# Side-chain changes in a minibinder against a PadR family regulator

The target is a PadR family transcriptional regulator from Actinomycetes. Its binding site combines a helical surface with neighbouring strand residues and an arginine-bearing loop.

Target sequence: MASIRLTRPTLEVLQVLLASTDDDPAWGLRICEEAALGSGTVYPILDRLTERGWIASQEEVVPHPGRPARRFYTLTGTGRKLAEEAVRSRLGQRGTPSPALGADA

Starting minibinder, 78 residues: SLKEKLIKVMERRAKKMLKDDEEGKRAYKRLLKKVKAMKSVDEKDARRILLTLIMIMGYEPEHQPEYEKKLLEEVKNQ

Co-folded model of the target and the binder:
Amino acid sequence: MASIRLTRPTLEVLQVLLASTDDDPAWGLRICEEAALGSGTVYPILDRLTERGWIASQEEVVPHPGRPARRFYTLTGTGRKLAEEAVRSRLGQRGTPSPALGADA
Amino acid sequence: SLKEKLIKVMERRAKKMLKDDEEGKRAYKRLLKKVKAMKSVDEKDARRILLTLIMIMGYEPEHQPEYEKKLLEEVKNQ
């Protein structure tokens, strides 16, 4: 499984996810707005993060009639550690791709 | 105009689908404000706006192109 490429858009999505809480969970439009990115950029990033186990998603508890349940995204325990390191590492060396981040051990 | 047709579809869909959804209503109001402020709306604009509305309504990305096409046809048929 290839590691996640830590592009600027990916780091901005991770920052939104890091700032979210269980009481105010991130969803697709909210991530787009806060990261200042289009959905065509954000959703593939969310797919890759899900595939690599950095985030999980859940449907809203009470779906509204006539539309699908909205999906919320949260960092896993491993994903939070990796996201924190990715954001910290990027602040130290802008523009240079970081080495692949993955679960060690 | 395409803008006027778009707004009619947006308001009809939001009124029906965002009832009792305060987060969705807030997102919709922001979108509508932006659309009303636009000088004009071409088809590329309409597609982008409809994709945002589809996201507010909770549709997953895999289904968004199908719903965009459906809603764009609805706009054109206003």
């Amino acid at each position: 499984m290839a590691s996640i490429r830590l592009t600027r858009p990916t780091l901005e999505v991770l920052q939104v996810l890091l700032a979210s809480t269980d009481d105010d969970p991130a969803w697709g439009l909210r991530i787009c707005e806060e990261a200042a990115l289009g959905s065509g950029t954000v959703y593939p990033i969310l797919d890759r993060l899900t595939e690599r186990g950095w985030i999980a998603s859940q449907e809203e508890v009470v779906p509204h009639p006539g539309r699908p349940a909205r999906r919320f995204y949260t960092l896993t325990g491993t994903g939070r550690k990796l996201a924190e390191e990715a954001v910290r590492s990027r602040l130290g060396q802008r523009g240079t791709p970081s080495p692949a981040l993955g679960a060690d051990a | 105009s395409l803008k006027e047709k778009l707004i009619k579809v947006m308001e009809r869909r939001a009124k029906k689908m965002l009832k009792d959804d305060e987060e969705g209503k807030r997102a919709y109001k922001r979108l509508l404000k932006k659309v009303k402020a636009m000088k004009s709306v071409d088809e590329k604009d309409a597609r982008r706006i409809l994709l945002t509305l589809i996201m507010i309504m909770g549709y997953e990305p895999e289904h968004q192109p199908e719903y965009e096409k459906k809603l764009l046809e609805e706009v054109k048929n206003q």

All structures and binding outcomes below are computed, and none has been checked by experiment. Changes always refer to binder residues.

## Round 1: M17G/R30N/P61V

In the starting design, M17 in helix 1 rests against target R67, R30 in helix 2 forms a salt bridge with target E33, and P61 in helix 4 meets target Y43. The predicted effect on binding is a decrease. The variant cannot be placed reliably on the target, and losing any of these contacts could be responsible.

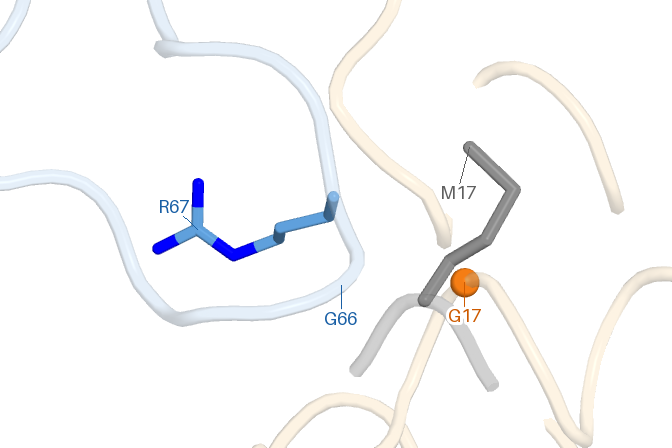
M17G is shown near target G66 and R67, with the old side chain in gray, the new in orange and target residues in blue. Each close-up shows one of several predicted models, with close polar atoms joined by dashes; the text goes by what most predictions agree on, which may be fewer bonds.

## Round 2: M55G/G58K

M55 in helix 3 lies against target L29, C32, S39 and Y43, while loop residue G58 grazes target P68, A69 and R70. The modelled outcome is a probable impairment. No dependable binding geometry emerges. Glycine may leave the nonpolar patch uncovered, or lysine may crowd an already positive loop.

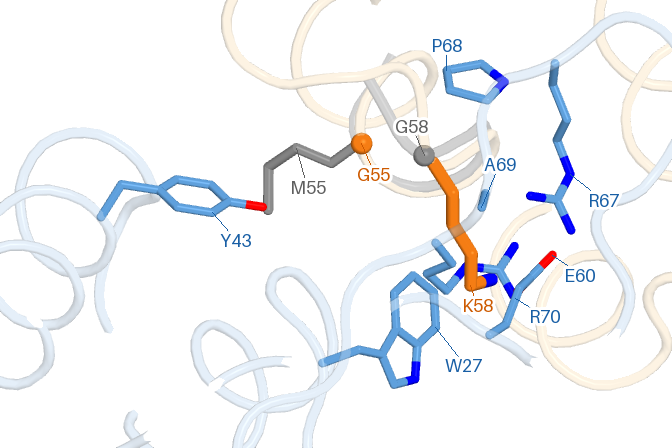
M55G/G58K is overlaid on the earlier pose, near target W27, Y43 and R67 to R70.

## Round 3: E23M/R30Y/P61M

E23 in helix 2 contacts and hydrogen-bonds to target W27, R30 pairs with target E33, and P61 touches target Y43. The variant is predicted to bind less tightly than the starting design. Its placement is uncertain, though removing two charged side chains plausibly costs their polar interactions.

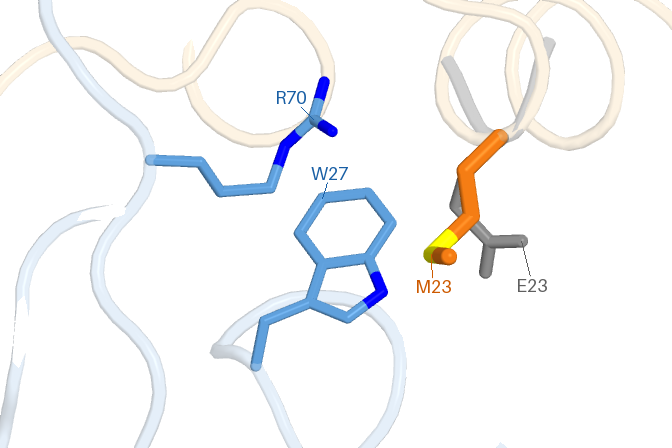
E23M is overlaid on the earlier pose beside target W27 and R70.

## Round 4: L53F/P61W

L53 in helix 3 has no consistent target contact, and P61 sits against target Y43. In the computational screen, the pair is predicted to strengthen binding, and both changes are kept.

W61 covers target S39, G40 and Y43, while F53 still has no steady partner. Binder E60 gains a hydrogen bond to target Y73 but loses its salt bridge to target R71, and binder M55 loses its packing against target Y43. The broad indole probably suits the surface left open by the target's glycine, although its effect is not separated from that of F53.

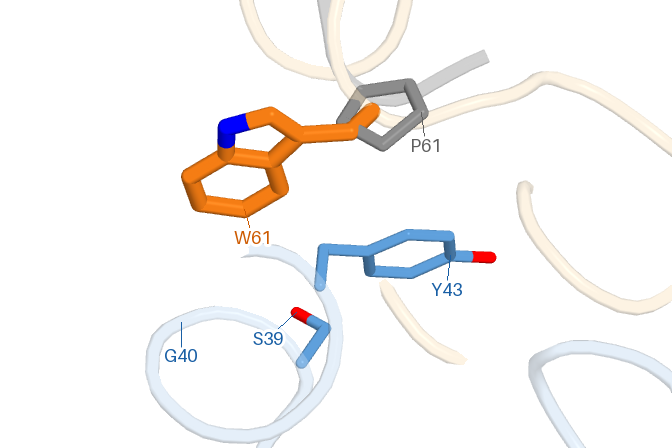
P61W is shown with target S39, G40 and Y43.

## Round 5: D20Y/A27L/L51N

Loop residue D20 now only brushes target H64, A27 in helix 2 skims target W27 and L29, and L51 in helix 3 has no regular partner. The computed effect on binding is an increase, and all three changes are carried forward.

Y20 lies against target P65, L27 reaches target W27, and N51 hydrogen-bonds to target S39. Binder E23 stops packing against target W27 but also escapes the like charge of target D24. Added nonpolar contact, the hydrogen bond and reduced repulsion may all contribute.

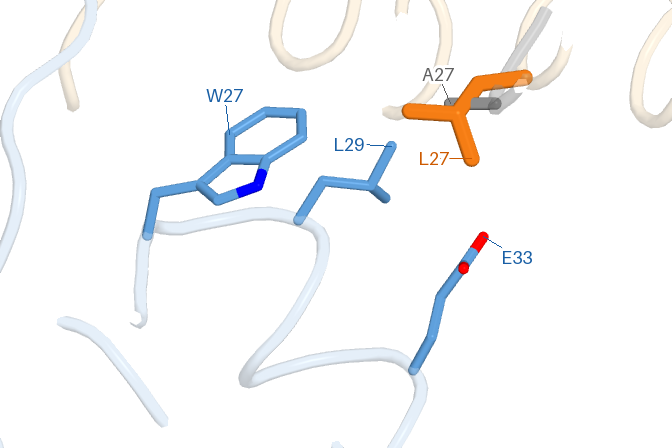
A27L is shown with target W27, L29 and E33.

## Round 6: N51D/M55Q

N51 hydrogen-bonds to target S39, and M55 covers target L29, C32 and S39. Modelling indicates a probable impairment, and a large one. No reliable complex is obtained. A carboxylate and an amide may be costly to strip of water beside this partly nonpolar patch.

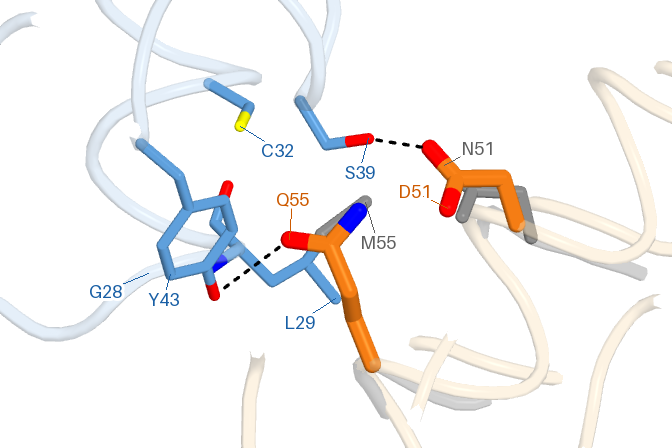
N51D/M55Q is shown with target L29, C32, S39 and Y43.

## Round 7: Y20L/Q64G

Y20 rests on target P65, while Q64 in helix 4 makes only glancing contact with target S39 and Y43. The variant is expected to bind far less tightly than the best design so far. Its position is unresolved. Leucine may match the proline less well than a flat ring does, and glycine may destabilize helix 4.

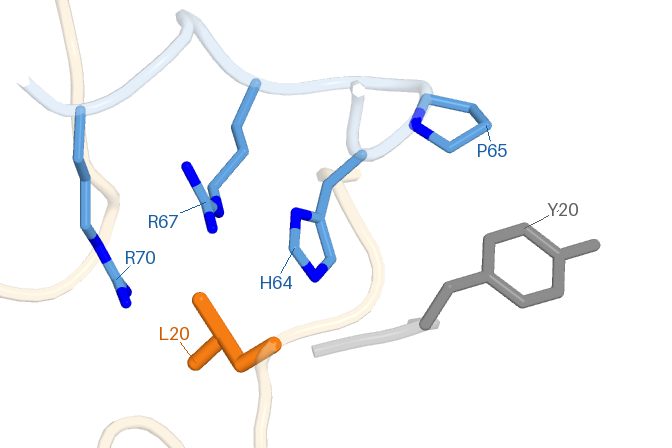
Y20L is overlaid on the earlier pose near target H64, P65, R67 and R70.

## Round 8: K16T/Q64F

K16 in helix 1 makes no persistent target contact, and Q64 lies at the fringe of target S39 and Y43. The screen predicts much stronger binding, making this the best design so far.

F64 settles against target Y43, while T16 has no stable contact. The gain comes despite binder E60 now lying near the like-charged target E59. A second aromatic ring on the tyrosine is the likeliest explanation, although neither change is tested alone.

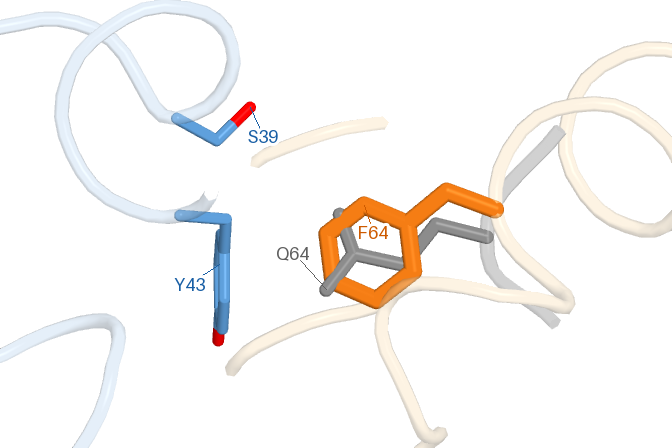
Q64F is shown with target S39 and Y43.

## Round 9: M17T/E23Q/G24Q

M17 lies along target G66 and R67, while E23 and G24 in helix 2 scarcely reach target R70. The predicted effect on binding is a large decrease. The model gives no trustworthy placement. Threonine may be too short to replace methionine against the loop, and position 24 may lack room for glutamine.

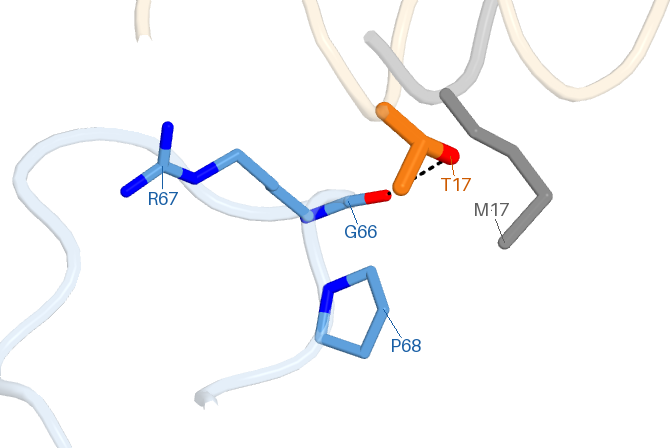
M17T is shown with target G66, R67 and P68.

## Round 10: G58L/Y59R

In the loop before helix 4, G58 lightly contacts target P68, A69 and R70, and Y59 leans on target P68. The calculation points to a severe impairment. With no clear bound arrangement, the cause is tentative: arginine trades a ring for positive charge near the target's arginines, and leucine may distort a turn suited to glycine.

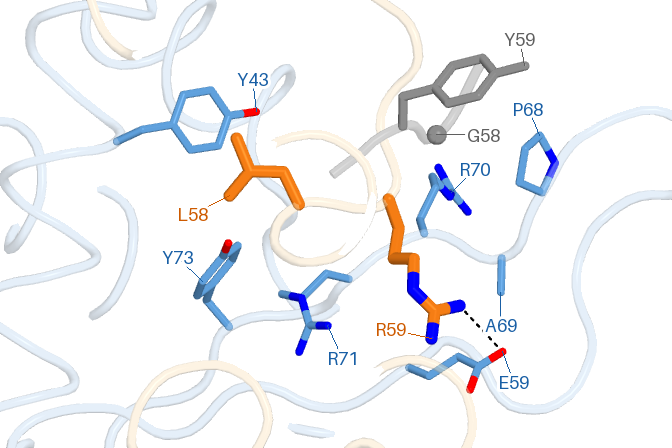
G58L/Y59R is shown with target residues including P68, A69, R70 and R71.

## Round 11: D21E/F64L

Loop residue D21 contacts target H64 and forms salt bridges with target R67 and R70, while F64 lies on target Y43. The complex is predicted to be far weaker than that of the best design so far. New contacts cannot be assigned. Although charge and hydrophobicity are preserved, the longer acid may misalign the salt bridges, or leucine may fit less well than a ring.

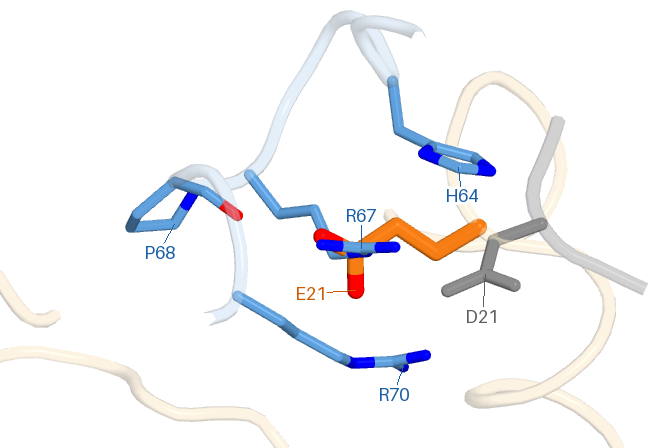
D21E is overlaid on the earlier pose near target H64, R67, P68 and R70.

## Round 12: N51L/G58P/W61P

N51 bonds to target S39, G58 borders target P68 to R70, and W61 spans target S39, G40 and Y43. The screen predicts much weaker binding. The variant has no well-defined pose. Two changes restore starting residues, presumably giving up the contacts gained in rounds 4 and 5, and proline at 58 may strain the binder's loop.

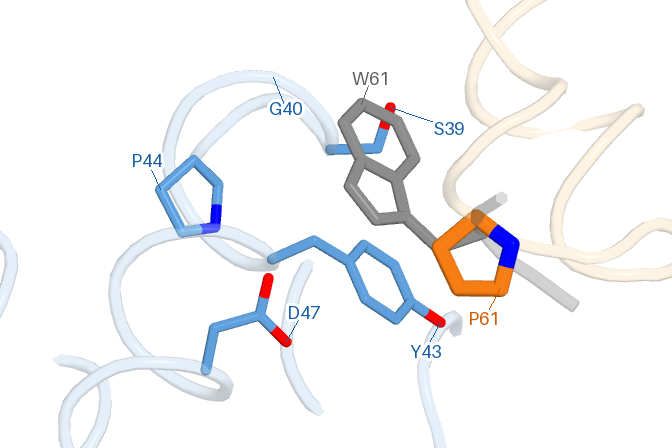
W61P is shown with target S39, G40, Y43, P44 and D47.

## Round 13: M55Q/Y59H

M55 contacts target L29, C32 and S39, and Y59 rests against target P68. The computed effect on binding is a large decrease.

Q55 still touches target L29 and hydrogen-bonds to its backbone, but no longer packs against target C32 or S39. H59 hardly reaches target P68. The new hydrogen bond apparently cannot compensate for the packing lost across the two positions.

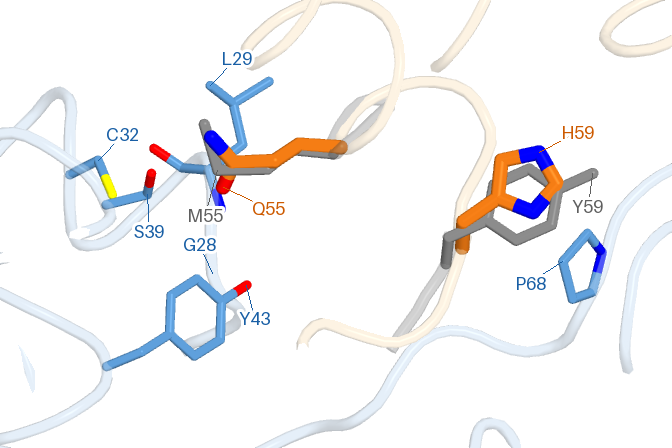
M55Q/Y59H is shown with target residues including L29, C32, S39 and P68.

## Round 14: L18D/F64T

L18 in helix 1 has marginal contact with target R67, and F64 meets target Y43. The modelled outcome is a probable, substantial impairment. No credible pose is found. Aspartate may disturb the binder's own helix packing, while threonine is probably too small to replace the phenyl ring.

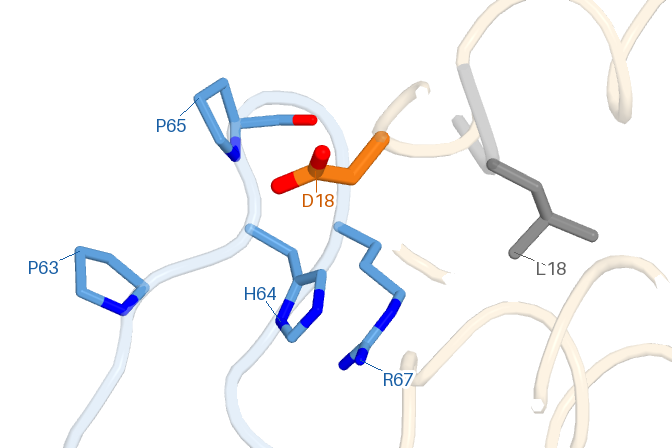
L18D is overlaid on the earlier pose near target P63, H64, P65 and R67.

## Round 15: D21Y/I56Q/F64S

D21 pairs with target R67 and R70, and F64 contacts target Y43. I56 in helix 3 lies against target L29 and makes a backbone hydrogen bond to target R70. The variant is expected to bind far less tightly than the best design so far. Its geometry is uncertain, and the loss of an acid cannot be separated from that of two nonpolar side chains.

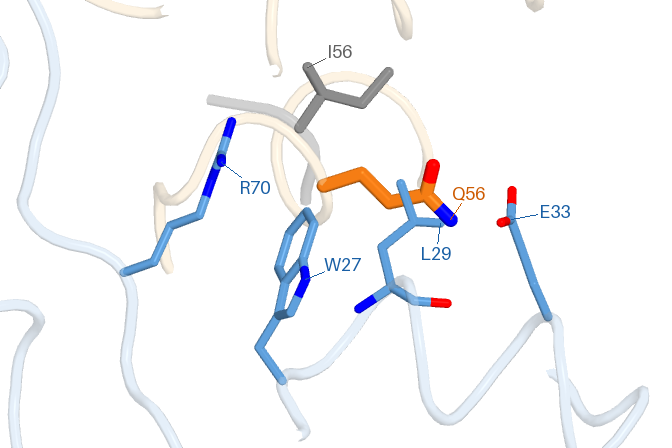
I56Q is overlaid on the earlier pose near target W27, L29, E33 and R70.

## Round 16: L27M/R30L

Binder L27 now contacts both W27 and L29 of the target, and R30 forms its salt bridge with target E33. The screen predicts sharply weakened binding.

M27 retains only the contact with target W27, and L30 has no lasting partner. Leucine cannot replace the charge pair, which probably matters, though reduced packing against target L29 may also contribute.

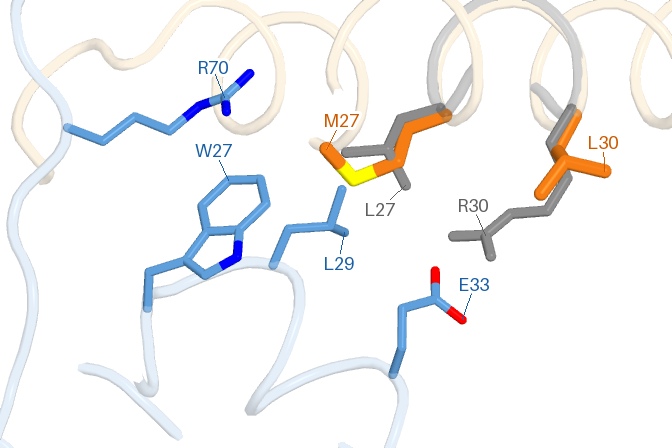
L27M/R30L is shown with target W27, L29, E33 and R70.

## Overall best design and target preferences

The best design comes from round 8 and carries K16T/D20Y/A27L/L51N/L53F/P61W/Q64F. It is predicted to bind far better than the starting design, and its interface is modelled with confidence.

Final sequence: SLKEKLIKVMERRAKTMLKYDEEGKRLYKRLLKKVKAMKSVDEKDARRILNTFIMIMGYEWEHFPEYEKKLLEEVKNQ

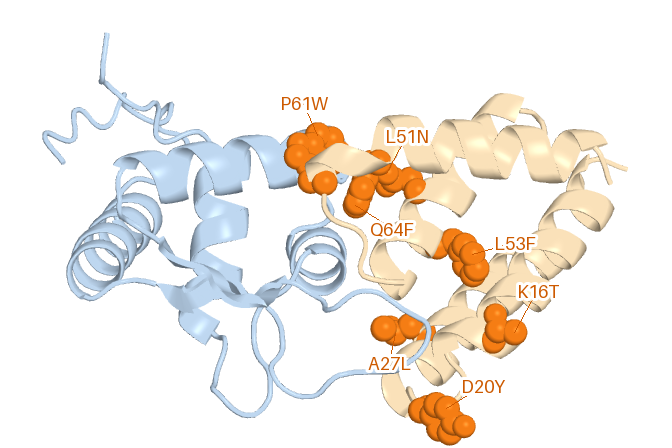
The final complex shows the target in pale blue, the binder in pale orange and side chains that differ from the start as orange spheres.

Because every round combines changes, preferences at single positions are inferences. On the target's helical surface, the predictions favor aromatic rings at binder positions 61 and 64 against target Y43, and a neutral hydrogen-bonding side chain at 51 for target S39. Nonpolar binder residues L27, M55 and I56 surround target L29, with L27 also reaching target W27 and M55 reaching target C32.

Along the target's loop, the predictions favor binder Y20 and Y59 against target P65 and P68, respectively, and the long side chain of binder M17 against target G66 and R67. The preferred charges are a short acid at binder position 21, facing target R67 and R70, and arginine at 30, facing target E33. Binder E60 is ambiguous, pairing with target R71 in the final model while lying near target E59.

The predictions disfavor combinations that put polar residues at binder positions 55 or 56, remove the interface's aromatic rings, shorten M17, alter D21 or R30, or replace the loop glycine G58.